# Fitting an antibody to a DUF2442 domain protein

A loop lysine offers a positive charge and a long aliphatic stem to any binder of this site on a DUF2442 domain-containing protein from Sphingomonadaceae. The site also includes a strand with backbone groups open to hydrogen bonding, and a helix bearing a tryptophan.

Target sequence: MIKLSHCKPVGDLRLSLSFSDGTTGIWDAADLLGSKDTPLTIPLRDPEAFARAFIDNGALAWPNGLELAPWTLHAEMKSAGLLKGQAA

Starting antibody Fv: VH: EVQLVESGGGLVKPGGSLRLSCAASGFDVEYVYMHWVRQTPEKRLEWVATISGRGGSTYFPDSVKGRFTISRDNAKNSLYLQMNSLRAEDTAVYYCARDNFPLFANPFLVPEVWGQGTTVTVSS VL: DIVMTQTPLSLSVTPGQPASISCKSSQRLPPKLGIILLNWYLQKPGQSPQLLIYYASYRDSGVPDRFSGSGSGTDFTLKISRVEAEDVGVYYCMQSANLPLTFGGGTKVEIK

Folding the sequences together gives this model.
């Protein structure tokens, strides 16, 4: 099962993500955070709040309780050509 | 341009079986919560099944539990509903649907994108 | 199971006039992470249901701002500030607070 191993804020609404299969990439959250309003996504449109992302049991998480599925992030980034590393 | 297309409906006698298919495009069914919802001839909407993203946890109401199973075929990007021991009250239009928040690890289960439906009639 | 009761069962509305639909749940729907797990759908004639409002008060993409949702606890309301011909159909509420997911019985909106 694909999991996140590392995340690091890299400015604005972007994170450098490392996955358990050895791939890495820059994820831009602007589309997710701007696509639908919720009590969980609205506060994260502030870059300071967004930068508080952390890894919770391999998932991407924020202190406000939002948690994103690492396998879906990986699949979307792979299909968009955003992943580097392992020949896949 | 997310699309869902159901198929496999038809006329079946009580006690029979049918397998419904839902072909998805514009996203991968493997990673997201997917739902089956049916609409009876009286126009009532009834939730029928949910399958979680990867890991494939399944959820059913008591009315179909033990008779229906939900699965997906990632290679065909398709969702299935296997219906066994069909009863007259299972007569309905069956819709597949994708959850509103495909990236959330634990979404709160809101069917958003629906197919056009496939009709199942259970009659002697 | 949480029973969702909608009133009225049907509405006839003059175009341009407001409409209001009530949905009551048999149990309180407490917020989870600030989210009230009550949703609204419109099924236009001959179509599948479409999501209008999620989490009690948030409009789905492309839904006009004349639609608004409100409520908490057991009492929820969908309002249409000015009904248009394209708003004709059956409106359903749905709760996601507990399994099984349950829908209201529907409210038919017609133009008179």
């Amino acid at each position: 099962m694909i999991k996140l191993s590392h995340c690091k804020p890299v400015g604005d609404l972007r994170l450098s993500l490392s996955f358990s299969d050895g791939t890495t990439g820059i994820w831009d959250a602007a589309d997710l955070l701007g696509s639908k309003d919720t009590p969980l996504t609205i506060p994260l449109r502030d870059p300071e709040a967004f930068a508080r992302a952390f890894i919770d049991n391999g998932a991407l998480a924020w202190p406000n309780g939002l948690e994103l599925a690492p396998w879906t992030l990986h699949a979307e980034m792979k299909s968009a050509g955003l992943l580097k590393g392992q020949a896949a | 341009e997310v699309q869902l297309v159901e198929s496999g409906g038809g006329l079946v006698k009580p006690g029979g079986s049918l397998r419904l298919s839902c072909a998805a495009s514009g996203f991968d069914v493997e990673y997201v919560y997917m739902h089956w919802v049916r609409q009876t001839p009286e126009k009532r909407l009834e939730w029928v099944a949910t399958i979680s993203g990867r890991g494939g946890s399944t959820y059913f109401p008591d009315s179909v539990k033990g008779r229906f199973t939900i699965s997906r075929d990632n290679a065909k990007n398709s969702l299935y509903l296997q219906m066994n021991s069909l009863r007259a009250e299972d007569t309905a239009v069956y819709y597949c649907a994708r959850d509103n928040f495909p990236l959330f690890a634990n979404p709160f289960l809101v069917p958003e994108v629906w197919g056009q439906g496939t009709t199942v009639t259970v009659s002697s | 199971d949480i029973v969702m009761t909608q009133t009225p069962l049907s509405l006839s509305v003059t175009p341009g006039q407001p409409a209001s639909i009530s949905c009551k749940s048999s149990q309180r729907l407490p917020p989870k992470l600030g989210i009230i797990l009550l949703n609204w759908y419109l099924q236009k004639p001959g179509q599948s249901p479409q999501l209008l409002i999620y989490y009690a008060s948030y409009r789905d993409s492309g839904v006009p701002d004349r639609f608004s949702g409100s409520g908490s606890g057991t009492d929820f309301t969908l309002k249409i500030s000015r009904v248009e011909a394209e708003d004709v159909g059956v409106y359903y509420c749905m709760q996601s607070a507990n399994l099984p997911l349950t829908f209201g019985g529907g409210t038919k909106v017609e133009i008179k």

Binder residues are marked HC (heavy chain) or LC (light chain), and unmarked residues belong to the target. Numbering is sequential along each chain. Every structure and every effect on binding described here came from computation, not from experiment.

At the start, the lysine, K36, formed salt bridges with HC E112 and LC D60. The light chain covered the loop from D37 to L40, CDR-H3 ran along the strand from L66 to L68, and HC Y31 and HC R54 met W71. Each mutant was made from the baseline, the best design up to that point, and compared with it.

## The target loop and its lysine

With LC I35Q and LC Y55T, predicted binding went down sharply. The isoleucine in CDR-L1 had covered P39 and L40, whereas glutamine reached only P39. Threonine in CDR-L2 lost the tyrosine's contact with T38. The pair probably left this loop with too little nonpolar cover, and was dropped.

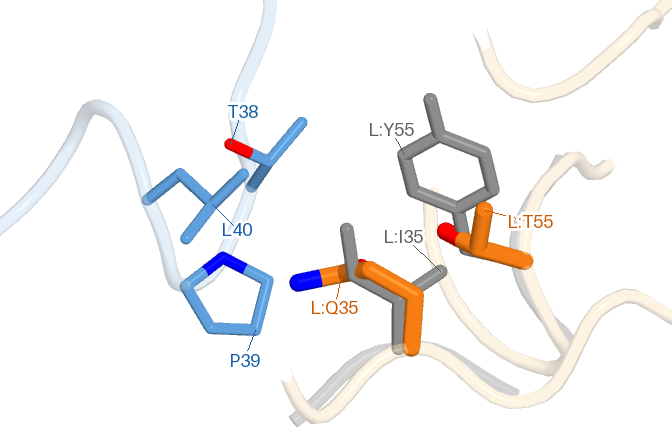
LC I35Q and LC Y55T beside target T38, P39 and L40, with old side chains gray, new ones orange and target residues blue. Each close-up shows one of several predicted models, with close polar atoms joined by dashes; the text counts only contacts that most of the models share.

Edited by HC E112D, the binder was expected to bind about as strongly as before. The shorter acid in CDR-H3 still formed the salt bridge with K36, which suggested some latitude in length. The baseline stayed unchanged.

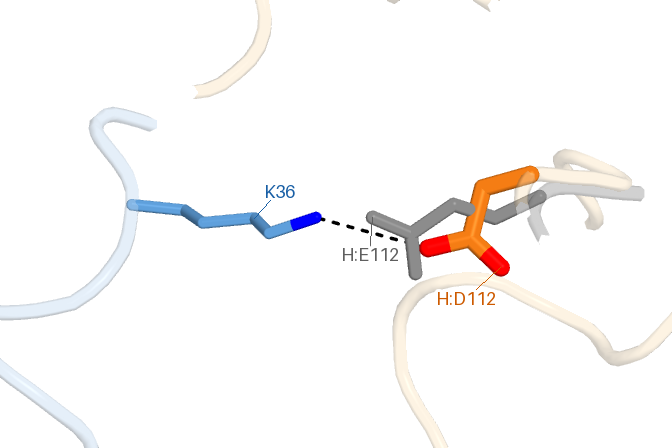
HC E112D beside target K36.

## CDR-H3 along the strand

In the model, HC N106Q with LC D60S appeared to leave the binder better at binding. Asparagine had only grazed E67, but glutamine, one methylene longer, lay against it and hydrogen-bonded to the backbone of G65 and E67. Serine in CDR-L2 gave up a salt bridge with K36. The new bonds plausibly outweighed that loss, though neither edit was tested alone. Both entered the baseline.

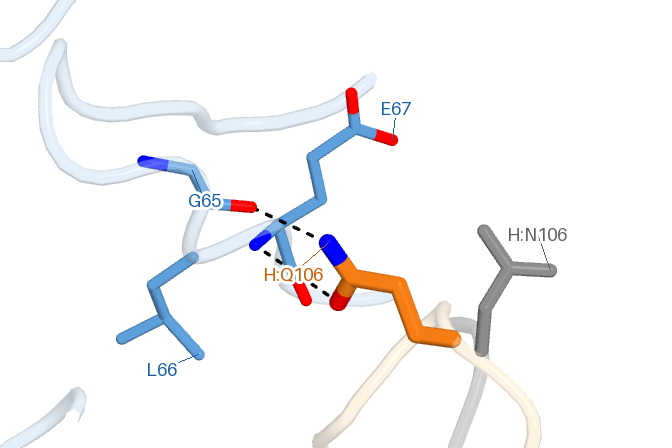
HC N106Q beside target G65, L66 and E67.

Introducing HC Q106H and HC F108I greatly lowered predicted affinity. Histidine lost the hydrogen bonds to the strand, perhaps because its rigid ring could not place a donor as glutamine had. Isoleucine lost the phenylalanine's contact with L40. Neither was kept.

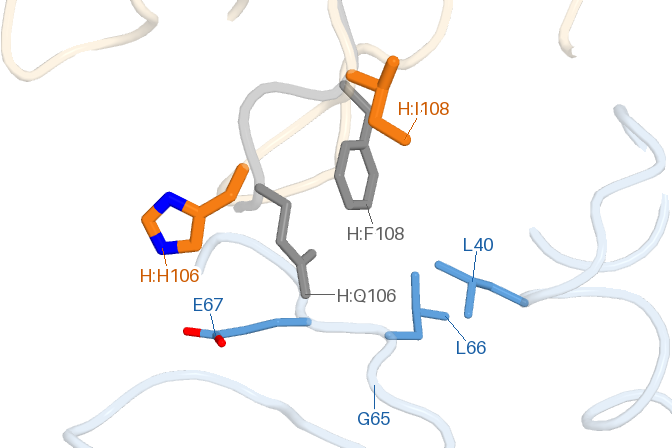
HC Q106H and HC F108I with target L40, G65, L66 and E67.

For HC G55D with HC A105K, the computed verdict was a gain. HC position 55, in CDR-H2, made no lasting target contact before or after. Lysine preserved alanine's backbone hydrogen bond with E67 and extended its contacts to A59 and W71. Added surface and a positive charge near E67 offered a likely explanation, although the edits were not separated. Both were carried forward.

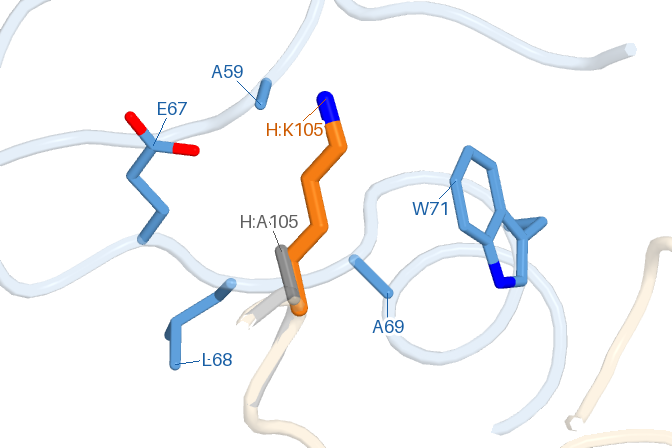
HC A105K among target A59, E67, L68, A69 and W71.

Modeling suggested that, upon HC F104G, the binder lost much of its affinity. The ring had rested against T41, L66 and L68, while glycine merely brushed the strand. This single edit probably emptied a hydrophobic patch and may also have loosened CDR-H3. Phenylalanine stayed.

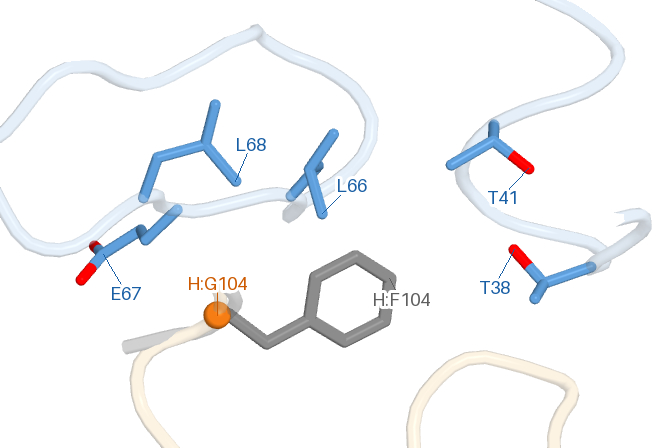
HC F104G with target T38, T41, L66, E67 and L68.

## CDR-H3 beside the lysine

With HC N100A, predicted binding went up. Asparagine had hydrogen-bonded to K36, and alanine hardly reached it, so the direct contacts did not explain the gain. The positive charge of HC R98 no longer sat close to K36, however, which may have eased repulsion. Alanine joined the baseline.

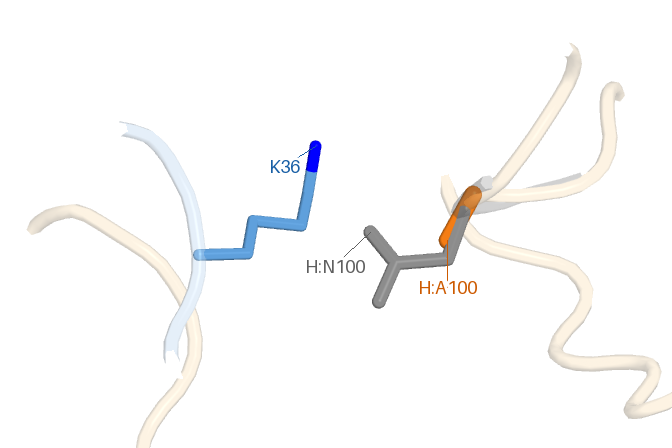
HC N100A beside target K36.

Edited by HC F101W and HC F104L, the binder was expected to bind far less strongly. Tryptophan added L32 and T41 to the existing contacts with K36 and T38, but leucine retained only L66. Nearby, HC Q106 lost its hydrogen bond to E67. A broader footprint on the loop apparently did not make up for a poorer fit along the strand, and the mutant was set aside.

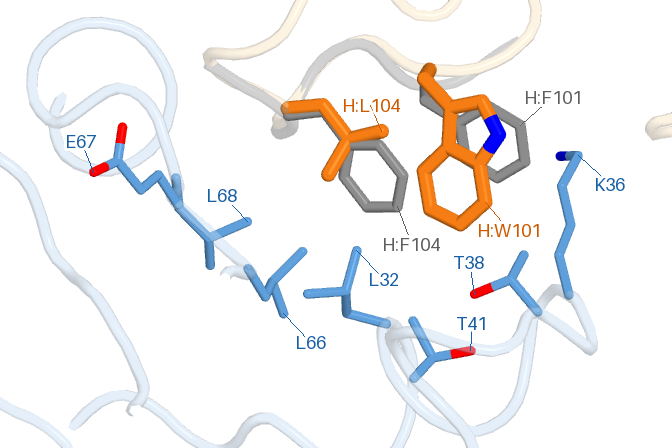
HC F101W and HC F104L with target L32, K36, T38, T41, L66 and L68.

In the model, HC F101Y with LC G34L left the binder much worse at binding. Tyrosine still met K36 and T38, and leucine made fuller contact with P39 than glycine had. These contacts did not account for the loss. A poorly accommodated hydroxyl or a need for glycine's flexibility in CDR-L1 were possible causes. The baseline stood.

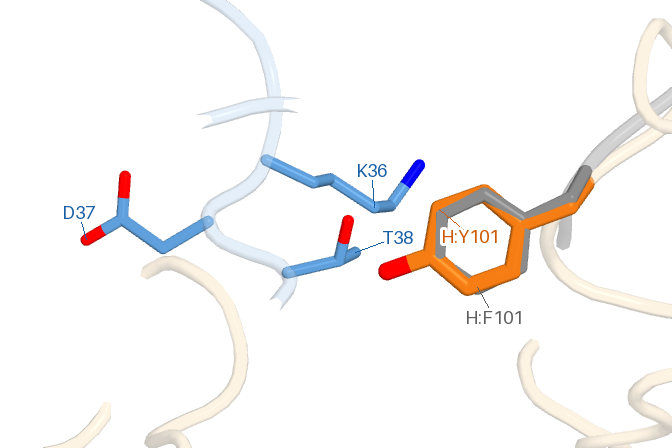
HC F101Y beside target K36, D37 and T38.

For HC F101V with HC F108L, the computed verdict was a large loss. Valine fell short of K36 and T38, and leucine only skimmed L40. Both replacements were hydrophobic, so the missing property was probably the reach or flat face of a ring. Both phenylalanines were retained.

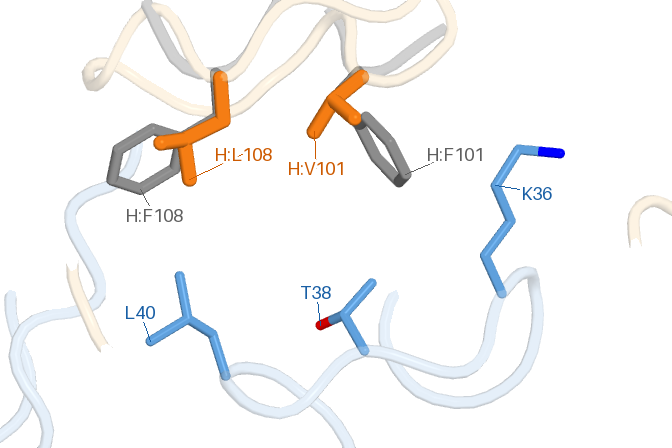
HC F101V and HC F108L with target K36, T38 and L40.

## Where the strand meets the helix

Modeling suggested that, upon HC L103V and HC K105N, the binder lost affinity. Valine kept the backbone hydrogen bond with A69 but exchanged contact with E76 for L68. Asparagine hydrogen-bonded to E67, replacing the salt bridge that lysine made in this baseline. Either shorter reach or lost charge could have been responsible, and neither edit was kept.

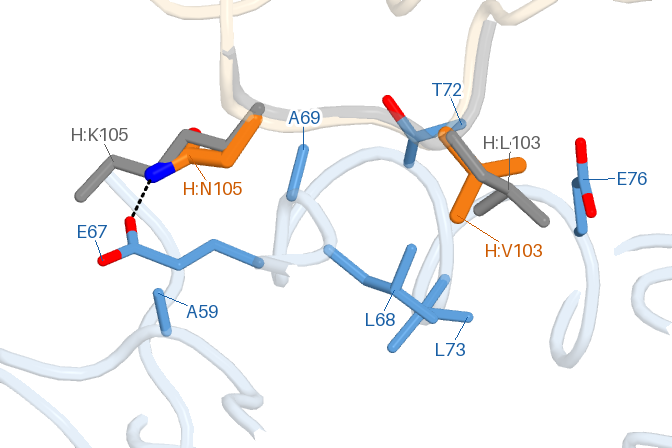
HC L103V and HC K105N with target A59, E67, L68, A69, T72, L73 and E76.

Introducing HC R54P and HC Q106N lowered predicted affinity. Proline in CDR-H2 maintained contact with W71 and added M1. The return to asparagine removed the hydrogen bonds to G65 and E67, consistent with a need for glutamine's length, although proline may have had its own cost. The pair was dropped.

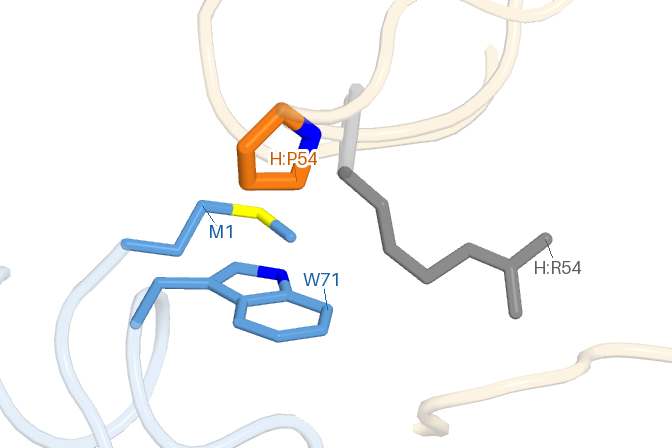
HC R54P beside target M1 and W71.

With HC A100P and HC L103F, predicted binding fell steeply. Proline made closer contact with K36, and phenylalanine kept all of leucine's partners, but HC Y31 in CDR-H1 lost its hold on W71 and T72. A bulkier side chain or a stiffer CDR-H3 may have displaced this neighbor. The baseline was unchanged.

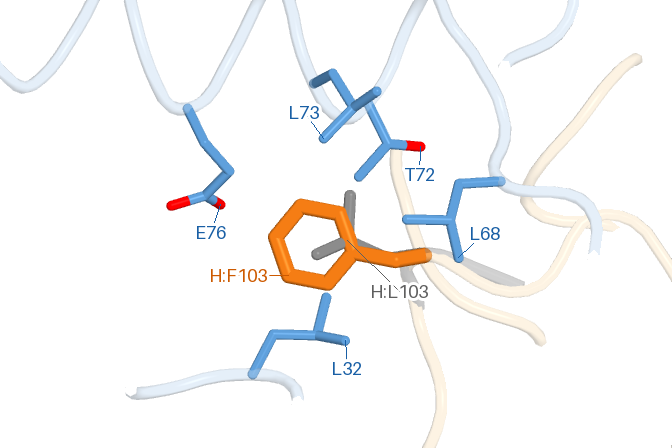
HC L103F among target L32, L68, T72, L73 and E76.

Edited by HC R54K and HC E112D, the binder was expected to bind about as strongly. Lysine leaned on W71 as arginine had. Aspartate this time scarcely reached K36, suggesting that the salt bridge contributed little in this setting. Neither edit was adopted.

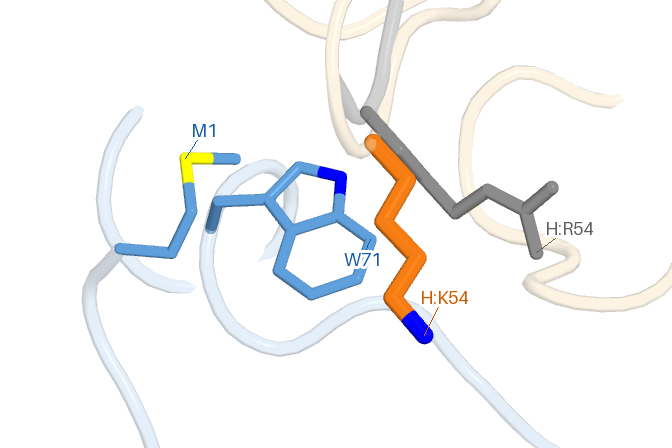
HC R54K beside target M1 and W71.

## The light-chain framework at the loop

In the model, LC G34V with LC Y54K appeared to leave the binder far worse at binding. Glycine had sat at the edge of P39, and the framework tyrosine had lain against D37 and hydrogen-bonded to its backbone. The mutant could not be placed reliably on the target, so its contacts were unknown and repulsion from K36 remained a guess. It was discarded.

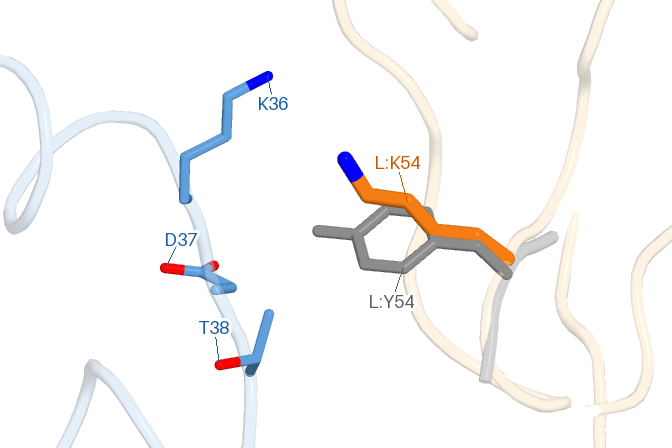
LC Y54K with target K36, D37 and T38.

Introducing HC R54L and LC Y54E sharply lowered predicted affinity. Leucine still touched W71, while glutamate traded the tyrosine's interactions with D37 for a salt bridge with K36. HC K105 also slipped from L68 and A69. The new charge pair seemed a poor exchange, though leucine may have shared the blame. Neither edit was kept.

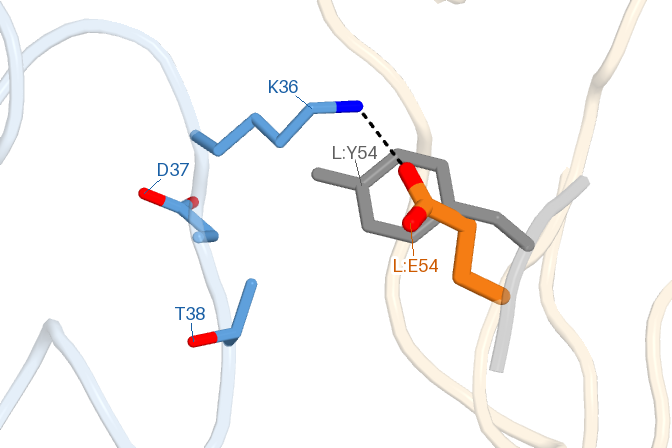
LC Y54E with target K36, D37 and T38.

## CDR-H3 between loop and helix

For HC F101Q, the computed verdict was a loss. Glutamine made only glancing contact with K36 and T38, where phenylalanine had fitted closely. A nonpolar ring probably suited the lysine's stem and the threonine's methyl group better than a flexible amide did. Phenylalanine remained.

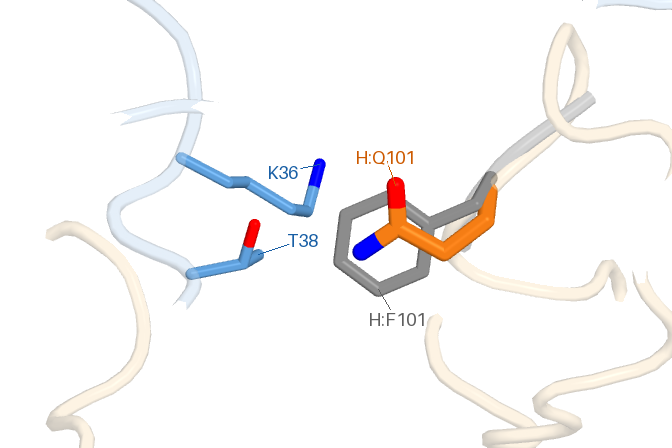
HC F101Q beside target K36 and T38.

Modeling suggested that, upon HC F101Y and HC L103Y, the binder lost a great deal of affinity. Each tyrosine kept its predecessor's partners, but HC Y31 lost its packing against T72, and HC K105 drew away from L68 and A69. Extra bulk or buried hydroxyls may have disturbed the surrounding fit. The mutant was not carried forward.

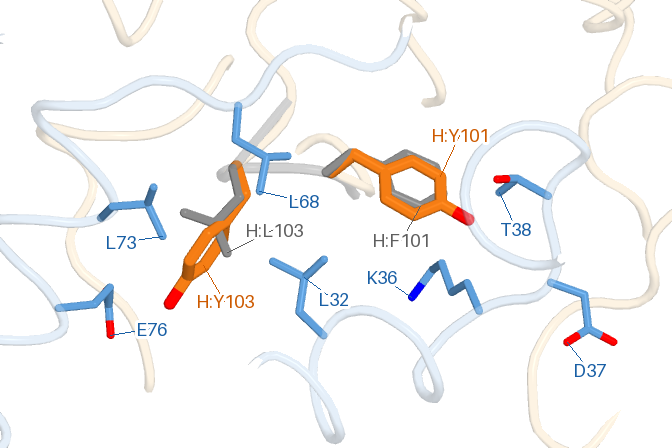
HC F101Y and HC L103Y with target L32, K36, T38, L68, L73 and E76.

## The whole interface

The best design carried HC G55D, HC N100A, HC A105K, HC N106Q and LC D60S. It was predicted to bind far better than the start, with a confidently modeled interface.

Its sequence: VH: EVQLVESGGGLVKPGGSLRLSCAASGFDVEYVYMHWVRQTPEKRLEWVATISGRDGSTYFPDSVKGRFTISRDNAKNSLYLQMNSLRAEDTAVYYCARDAFPLFKQPFLVPEVWGQGTTVTVSS VL: DIVMTQTPLSLSVTPGQPASISCKSSQRLPPKLGIILLNWYLQKPGQSPQLLIYYASYRSSGVPDRFSGSGSGTDFTLKISRVEAEDVGVYYCMQSANLPLTFGGGTKVEIK

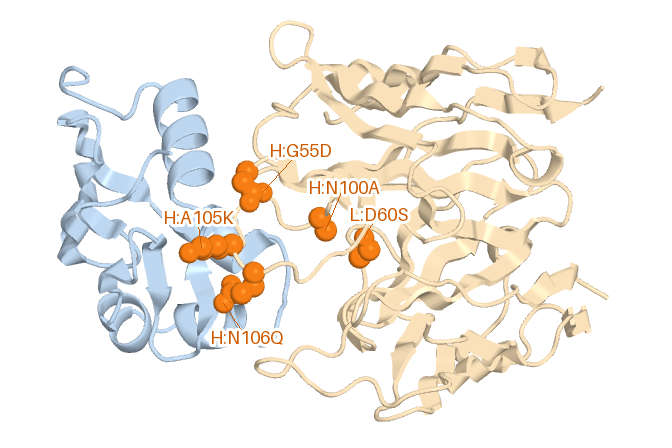
The whole final complex, with the target pale blue, the binder pale orange and side chains that differ from the start as orange spheres.

The predictions favored a CDR-H3 that combined closely fitted hydrophobic side chains with hydrogen bonds to the target backbone. Single edits supported phenylalanine at HC 101 against K36 and T38, phenylalanine at HC 104 against T41, L66 and L68, and alanine over asparagine at HC 100.

Paired edits pointed less certainly to leucine at HC 103 by the helix, lysine at HC 105 near E67, glutamine at HC 106 to reach the strand backbone, and phenylalanine at HC 108 over L40. They also favored keeping LC G34, LC I35, LC Y54 and LC Y55 around the target loop. Swaps that conserved charge at HC 54 and HC 112 were tolerated.

The predictions disfavored mutants that shrank the interface aromatics, enlarged HC 101 or HC 103, or put a charge at LC 54. Around K36, they favored nonpolar cover over additional hydrogen bonds or salt bridges.